# Mutating a minibinder against a bacterial pyrophosphokinase

The target was 2-amino-4-hydroxy-6-hydroxymethyldihydropteridine pyrophosphokinase from Bacteriovoracales: MKIIFSLGSNLDNKTEMLLIASKEIELALEGKAYSSRIFESPPYGPQDQPNFYNIVLELETTQEIGPEGILHIAKKIEEKLGRKHRYHWGPREIDIDIIFIDKLNYHSESLTIPHKEFRKRSFVLEPLKDLPSYNEYKSYYKIIDLEHNDATPLE

The starting design was a minibinder of 69 residues: MSLERLADMMLRIAVEKGGEEAKKKAKEYKKKMKISSEEEQKEILKEIIEDFKKFYSERLLEIFKEELQ

Structure prediction before any mutation:
């Protein structure tokens, strides 16, 4: 099974947080991930926050797990790596979103796959181009580049 | 995660904390990683860890140890 995650961090030690979260995902799903480059983008919402660092991961696993189980793992990792105190509307230490699960179309009250905002997010679409399976997903989901791209690679 | 991607993230953490001196060393390590076999890449990663050890948290050092086993 192939799972595409989007990871974002905008607090101190952003690169470290992305690396730790990537490892936690590999351990929890007993799989190997291919990581994109790190991309930098402006924050959504309050503009007085730091810029975000984002990656996407292509994880391959043989685990028999459904969409809700994958969501539960992502939320547990976010909680484990989350801050001691958090603002209701403030920055988070790590965001983990599920973008694709194979080529599944899935909808529940808690989860929509493909992620319902992925087509509008430069910080998803740009790192996605680094993945081994990008051309497959681009063709299948008819992915179109955004006109204004505010996500740039850190290199 | 591939060894090259791991090294890239390790070197970036070091540069974020160590400034221009770390940046010069990191650039050399990046070039070395690109032209090296997988066995050579493992040895380069061990060198990176030793050179930049003070910039890595205990959790990161545990991760690195596991990846190089």
């Amino acid at each position: 099974m192939k799972i595409i995650f989007s990871l974002g961090s905008n607090l101190d030690n952003k690169t470290e947080m992305l690396l730790i979260a990537s490892k936690e995902i590999e351990l929890a799903l007993e799989g190997k991930a291919y990581s994109s480059r790190i991309f930098e983008s402006p924050p959504y919402g309050p503009q007085d926050q730091p810029n975000f660092y984002n990656i996407v991961l292509e994880l391959e696993t043989t685990q028999e797990i459904g969409p809700e189980g994958i969501l539960h793992i992502a939320k547990k990792i976010e909680e484990k790596l989350g801050r001691k105190h958090r603002y209701h509307w403030g920055p988070r230490e790590i965001d983990i979103d599920i973008i694709f699960i194979d080529k599944l179309n899935y909808h529940s009250e808690s989860l929509t796959i493909p992620h319902k905002e992925f087509r509008k997010r430069s910080f998803v679409l740009e790192p996605l181009k680094d993945l081994p399976s990008y051309n497959e997903y681009k063709s299948y989901y008819k992915i179109i580049d955004l006109e204004h791209n505010d996500a740039t690679p850190l290199e | 995660m591939s060894l090259e991607r791991l090294a890239d993230m390790m070197l970036r953490i070091a540069v974020e904390k160590g400034g221009e001196e770390a940046k010069k060393k990191a650039k050399e390590y990046k070039k070395k990683m690109k032209i090296s076999s997988e066995e050579e890449q493992k040895e380069i990663l061990k060198e990176i860890i030793e050179d930049f050890k003070k910039f890595y948290s205990e959790r990161l050092l545990e991760i690195f140890k596991e990846e190089l086993q």

The site centered on a target helix bearing Thr15, Glu16, Leu19, Ile20, Lys23 and Glu24, with neighboring strands and loops. Binder helix 1 lay against Thr15, Glu16 and Leu19 and reached across to Ser35, Ile55 and Leu154. Binder helix 4 covered Leu19 and Ile20 and formed salt bridges with Lys23 and Glu24. Both chains had a glutamate at position 16.

All structures and effects on binding were computed, so they are presumably reasonable guesses rather than measurements. Each variant was made from the reference, the best design up to that point, and replaced it only if predicted to be better.

## 1. Glu16Met

The binder's Glu16, which hydrogen-bonded to target Thr15, became methionine. This was predicted to weaken binding greatly. Met16 found no lasting partner, and binder Arg12 also lost contact with Thr15. Methionine is a poor hydrogen-bond acceptor, so the mutation probably removed a polar anchor for helix 1.

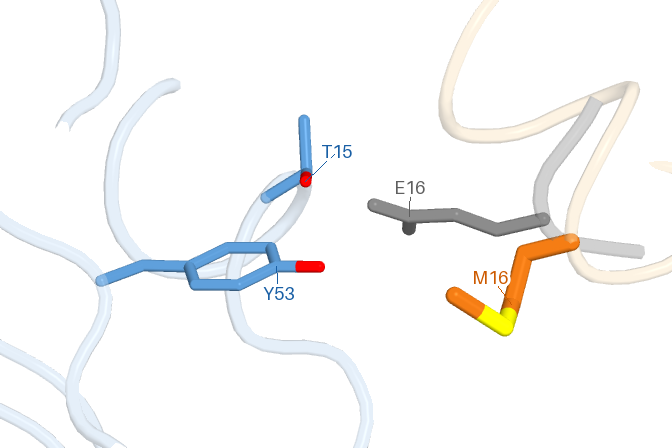
Binder Glu16Met, with the old side chain in gray, the new one in orange, and target Thr15 and Tyr53 in blue. These views use one predicted model apiece and draw its polar contacts as dashes; the description keeps to bonds found in a majority of the models.

## 2. Leu60His and Glu67Gln

In helix 4, Leu60 rested against target Glu16, Leu19 and Ile20, while Glu67 paired with target Lys23 near the like-charged Glu26. Changing them to histidine and glutamine was computed to be highly unfavorable. His60 kept only the Glu16 contact, Gln67 merely grazed its neighbors, and binder Ser57 lost its hydrogen bond to target Glu16. Poorer hydrophobic packing and the missing salt bridge could both have contributed.

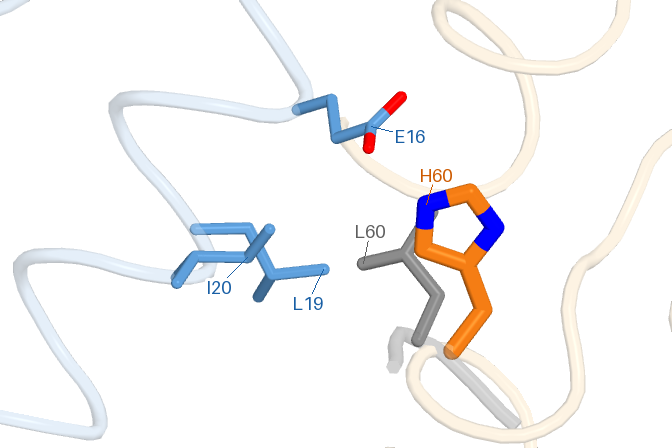
Binder Leu60His beside target Glu16, Leu19 and Ile20.

## 3. Arg5Gln and Arg12Tyr

Two binder arginines were replaced: Arg5, which lay along target Ser35, Ser36 and Arg37, and Arg12, which touched Thr15 and Leu154. Affinity was expected to stay about the same, and the reference was kept. Gln5 preserved a hydrogen bond to the Ser35 backbone while shifting toward target Tyr34, and Tyr12 met the same partners as before. Neither position seemed to require a positive charge, although opposing effects could have canceled.

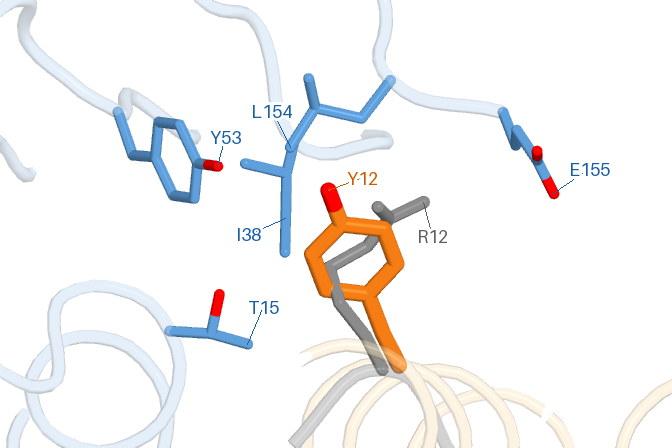
Binder Arg12Tyr among target Thr15, Ile38, Tyr53, Leu154 and Glu155.

## 4. Ser57Asn

Ser57, in the binder loop before helix 4, hydrogen-bonded to target Glu16. An asparagine here left predicted binding essentially unchanged and was not adopted. Asn57 bonded to the same glutamate, suggesting that either small donor could serve.

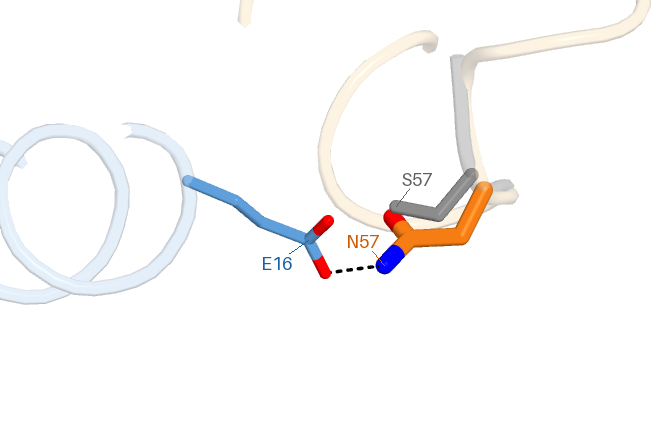
Binder Ser57Asn next to target Glu16.

## 5. Glu16Leu and Glu67Trp

Hydrophobic residues replaced binder Glu16 and Glu67, the polar partners of target Thr15 and Lys23. The pair was expected to reduce affinity sharply. The binder shifted, with Leu16 meeting target Glu155 and Trp67 lying against Lys23, while binder Met1 and Arg5 lost their hydrogen bonds to the backbone of target Ala33 and Ser35. The glutamates had probably helped fix the binder's position, which less directional hydrophobic contacts could not do.

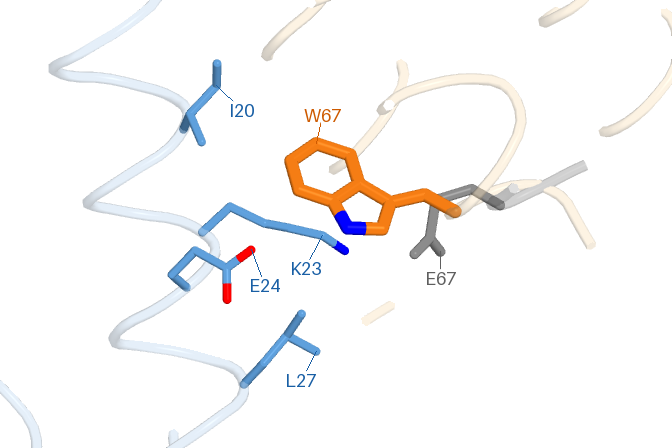
Binder Glu67Trp near target Ile20, Lys23, Glu24 and Leu27, with the old binder superimposed on the new pose.

## 6. Ile13Tyr and Leu60His

This variant put rings in place of binder Ile13, which touched target Thr15 and Glu16, and binder Leu60, which covered Glu16, Leu19 and Ile20. Binding was predicted to weaken severely. The binder moved so that both new residues met target Leu27, with Tyr13 also reaching Ala28 and His60 reaching Glu30. The original interface may have had too little room for the two rings.

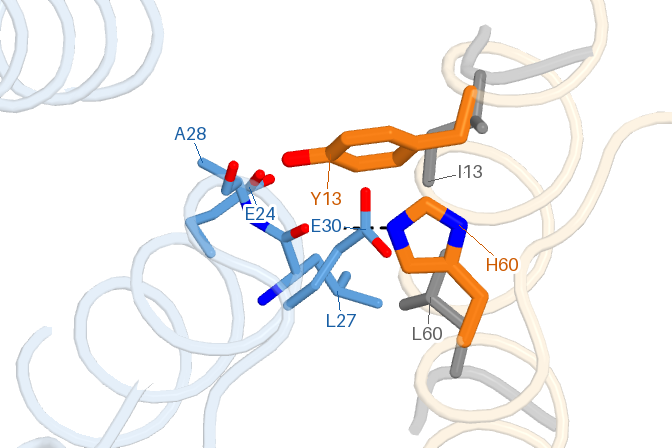
Binder Ile13Tyr and Leu60His near target Glu24, Leu27, Ala28 and Glu30, with the old binder superimposed on the new pose.

## 7. Arg12Gln

Binder Arg12, lying against target Thr15 and Leu154, was changed on its own to glutamine. The mutation was computed to be favorable, and this variant became the reference. Gln12 touched the same two residues, so the contacts did not explain the gain. A shorter, neutral side chain may have been less costly to hold in place.

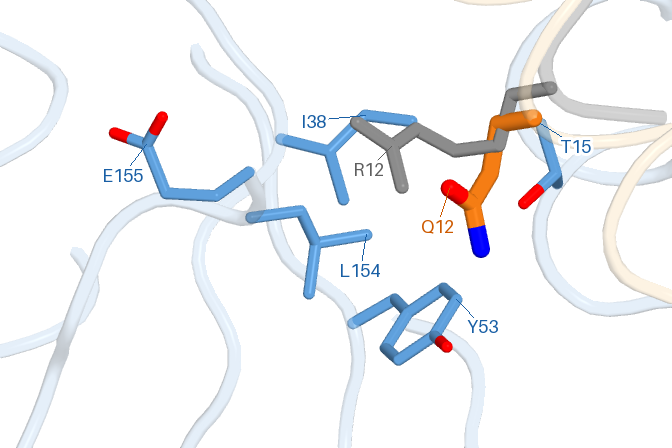
Binder Arg12Gln among target Thr15, Ile38, Tyr53, Leu154 and Glu155.

## 8. Leu60Asn and Ile63Glu

In the new reference, binder Leu60 touched target Glu16 and Leu19, and binder Ile63 touched Ile20 and Lys23. Making both polar was expected to reduce affinity greatly. Asn60 retained only Glu16, and Glu63 made no stable contact. Binder Ser57 and Arg59 also let go of target Glu16 and Ile20, respectively. A carboxylate probably suited this hydrophobic patch poorly, though its effect could not be separated from the asparagine's.

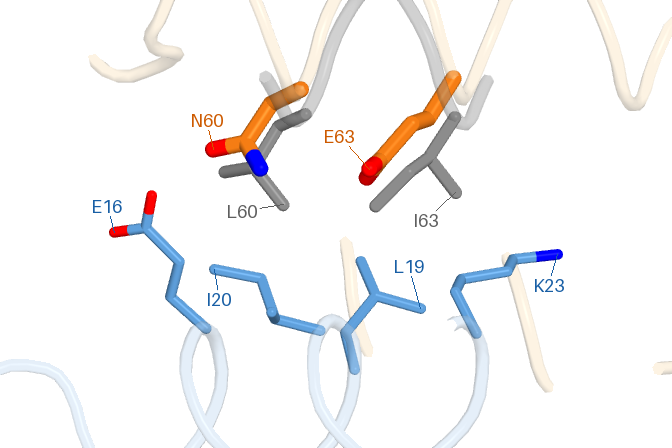
Binder Leu60Asn and Ile63Glu facing target Glu16, Leu19, Ile20 and Lys23.

## 9. Gln12Arg and Ile13Val

Binder Gln12, against target Thr15 and Leu154, reverted to arginine, while Ile13, against Thr15 and Glu16, was trimmed to valine. The combination was computed to be strongly unfavorable. Both positions kept their partners, and Arg12 even added a hydrogen bond to the backbone of target Glu155. Binder Met9 traded target Ile55 for Leu18. The reversion presumably gave back the earlier gain, and valine may have packed more loosely, but the contacts explained little of so large a loss.

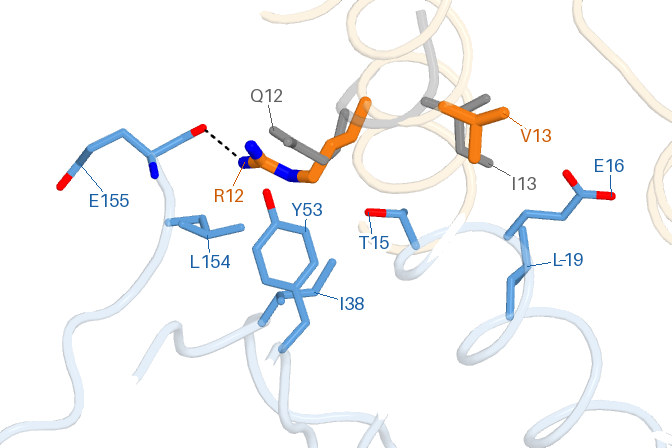
Binder Gln12Arg and Ile13Val with target Thr15, Glu16, Leu19, Ile38, Tyr53, Leu154 and Glu155.

## 10. Met9Phe and Lys30Arg

Binder Met9 sat on target Leu19 and Ile55, whereas Lys30, in helix 2, only brushed target Glu155. Substituting phenylalanine and arginine was predicted to strengthen binding, and both were carried forward.

Phe9 nestled among target Thr15, Leu18, Leu19, Ile38 and Ile55, and Arg30 settled against Glu155. Target Leu19 lost contact with binder Leu6 and Leu60 but gained Ile63. The ring plausibly filled this largely hydrophobic hollow better than methionine had, although neither mutation was tested alone.

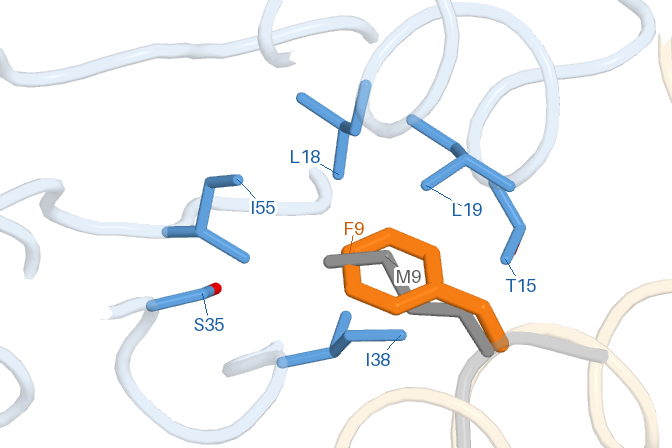
Binder Met9Phe among target Thr15, Leu18, Leu19, Ser35, Ile38 and Ile55.

## 11. Leu60Tyr

Binder Leu60, by now touching only target Glu16, became tyrosine. A large reduction in affinity was expected. Tyr60 reached target Ile20 as well as Glu16, but binder Ser57 lost its hydrogen bond to that glutamate. The ring may have crowded the start of helix 4, costing more than the added packing repaid.

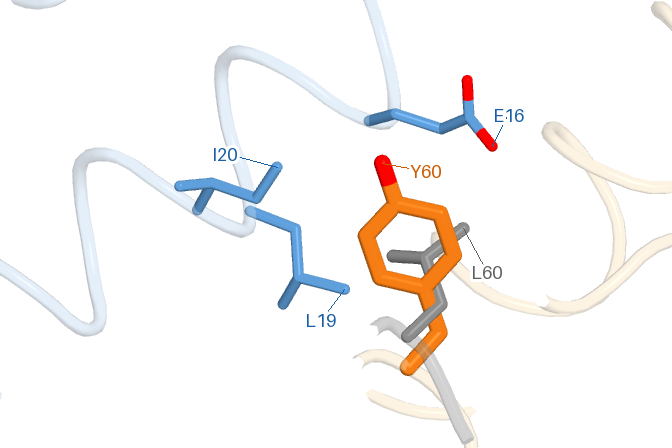
Binder Leu60Tyr beside target Glu16, Leu19 and Ile20.

## 12. Ile13His

Histidine replaced binder Ile13, which lay over target Thr15 and Glu16. This single mutation was computed to be very unfavorable. His13 kept both partners, and binder Lys17 and Ile63 gained contacts with target Asn13 and Ile20, so no missing interaction accounted for the result. A flat, polar ring may have fitted less snugly than isoleucine and been costlier to remove from water.

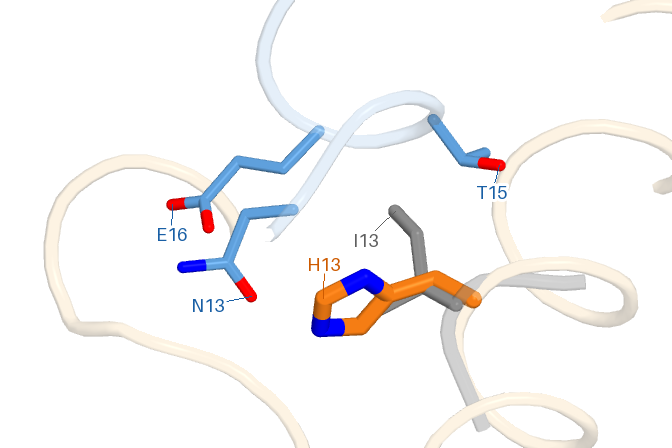
Binder Ile13His near target Asn13, Thr15 and Glu16.

## 13. Gln12Tyr and Leu60Tyr

In this reference, binder Gln12 hydrogen-bonded to target Tyr53 besides touching Thr15 and Leu154, and binder Leu60 rested on target Glu16. Tyrosines at both positions were predicted to weaken binding markedly.

Tyr12 bonded to the backbone of target Leu154 and Glu155 but gave up Tyr53, while Tyr60 bonded to target Glu16 and touched Ile20. The Glu16 side chains of binder and target also drew close, a likely repulsion. Since Leu60Tyr alone had been very unfavorable, the loss could not be pinned on Tyr12.

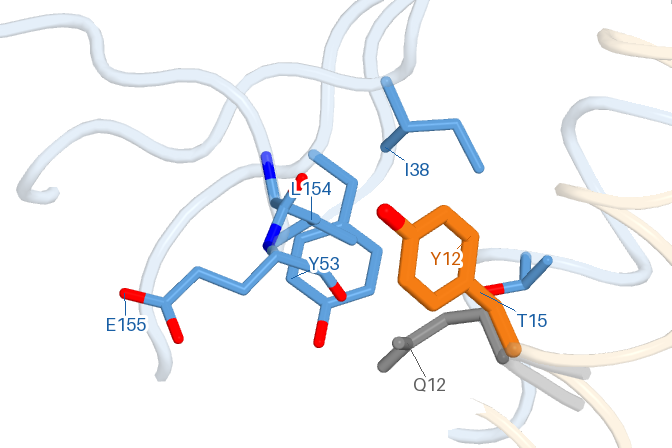
Binder Gln12Tyr among target Thr15, Ile38, Tyr53, Leu154 and Glu155.

## 14. Ile63Phe

Binder Ile63, in contact with target Leu19 and Lys23, was enlarged to phenylalanine. The change was expected to reduce affinity substantially. Phe63 had the same neighbors, but binder Phe9 lost target Thr15, and the bond from binder Ser57 to target Glu16 broke. The extra bulk probably disturbed how both helices sat.

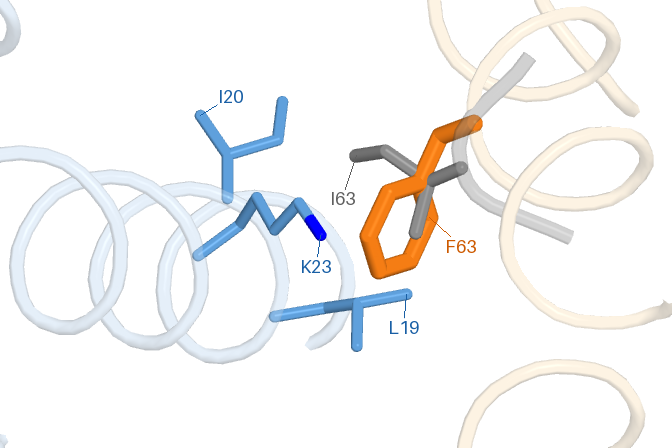
Binder Ile63Phe facing target Leu19, Ile20 and Lys23.

## 15. Met33Arg and Leu60Ala

Met33, in binder helix 2, had no persistent target contact, and binder Leu60 touched target Glu16. Changing them to arginine and alanine was expected to enhance affinity, and the variant became the reference.

Arg33 likewise found no partner, and Ala60 still touched Glu16. Binder Ile63 gained target Ile20 and binder Lys17 bonded to Asn13. Binder Arg5 lost its bond to the target Ser35 backbone, but its charge no longer lay close to that of Arg37. A small residue at 60 may have let helix 4 settle more comfortably, though an indirect contribution from Arg33 remained possible.

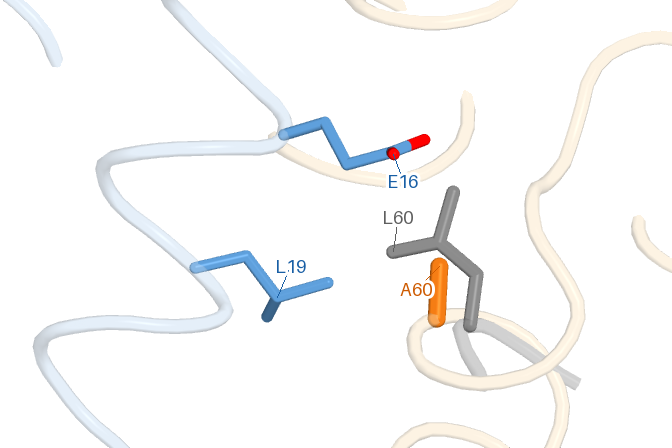
Binder Leu60Ala beside target Glu16 and Leu19.

## 16. Ser2Thr and Arg59Glu

Binder Ser2, which had no regular partner, became threonine, and binder Arg59, which lay on target Ile20 and paired with Glu24, became glutamate. The pair was computed to be roughly neutral and was not kept. Thr2 touched target Tyr34, and Glu59 stayed on Ile20 despite facing a like charge. Either the salt bridge mattered little or the new contact offset its loss.

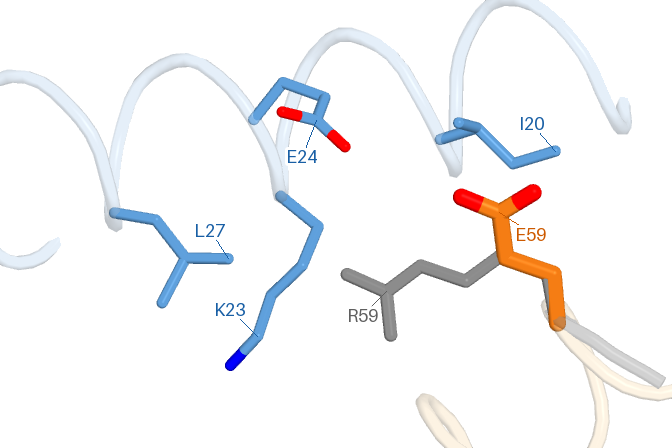
Binder Arg59Glu near target Ile20, Lys23, Glu24 and Leu27.

## The final design

The best design was variant 15, carrying Met9Phe, Arg12Gln, Lys30Arg, Met33Arg and Leu60Ala: MSLERLADFMLQIAVEKGGEEAKKKAKEYRKKRKISSEEEQKEILKEIIEDFKKFYSERALEIFKEELQ

Together these mutations were predicted to strengthen binding greatly over the starting design, and the interface was modelled with confidence.

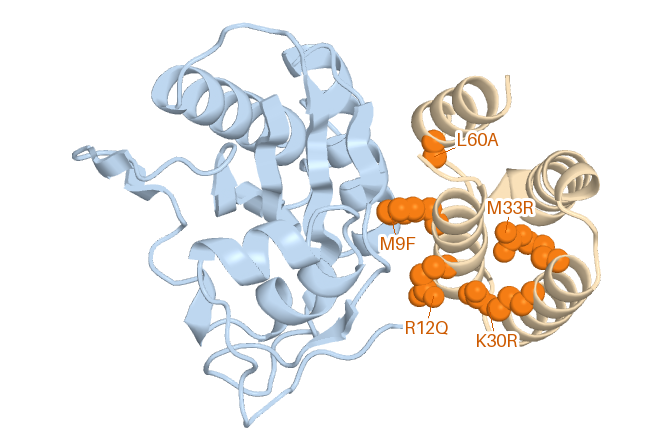
The final complex, with the target in pale blue, the binder in pale orange, and side chains that differ from the start as orange spheres.

## What this target wants from a binder

On binder helix 1, the predictions favored phenylalanine at 9, which arrived together with Arg30 and occupied the hollow lined by target Leu18, Leu19, Ile38 and Ile55. Around target Thr15, they preferred glutamine to arginine at binder position 12, the aliphatic isoleucine at 13 and a hydrogen-bonding glutamate at 16.

In and near helix 4, they favored a small donor at 57 for target Glu16, alanine at 60 (tested only with Arg33), and isoleucine at 63 over target Leu19 and Ile20. Binder Phe64 also covered Leu19, and binder Glu66 and Glu67 paired with target Lys23, though none of these three was tested alone. Binder positions 5 and 59 appeared more tolerant.

The predictions argued against rings at binder positions 13, 60 and 63, hydrophobic residues at 16 and, less directly, a charge at 63 or the loss of one at 67. Several highly unfavorable variants broke the bond between binder Ser57 and target Glu16. Overall, the favored design put bulk into the hydrophobic hollow and kept compact aliphatic side chains at 13, 60 and 63, where the helices met.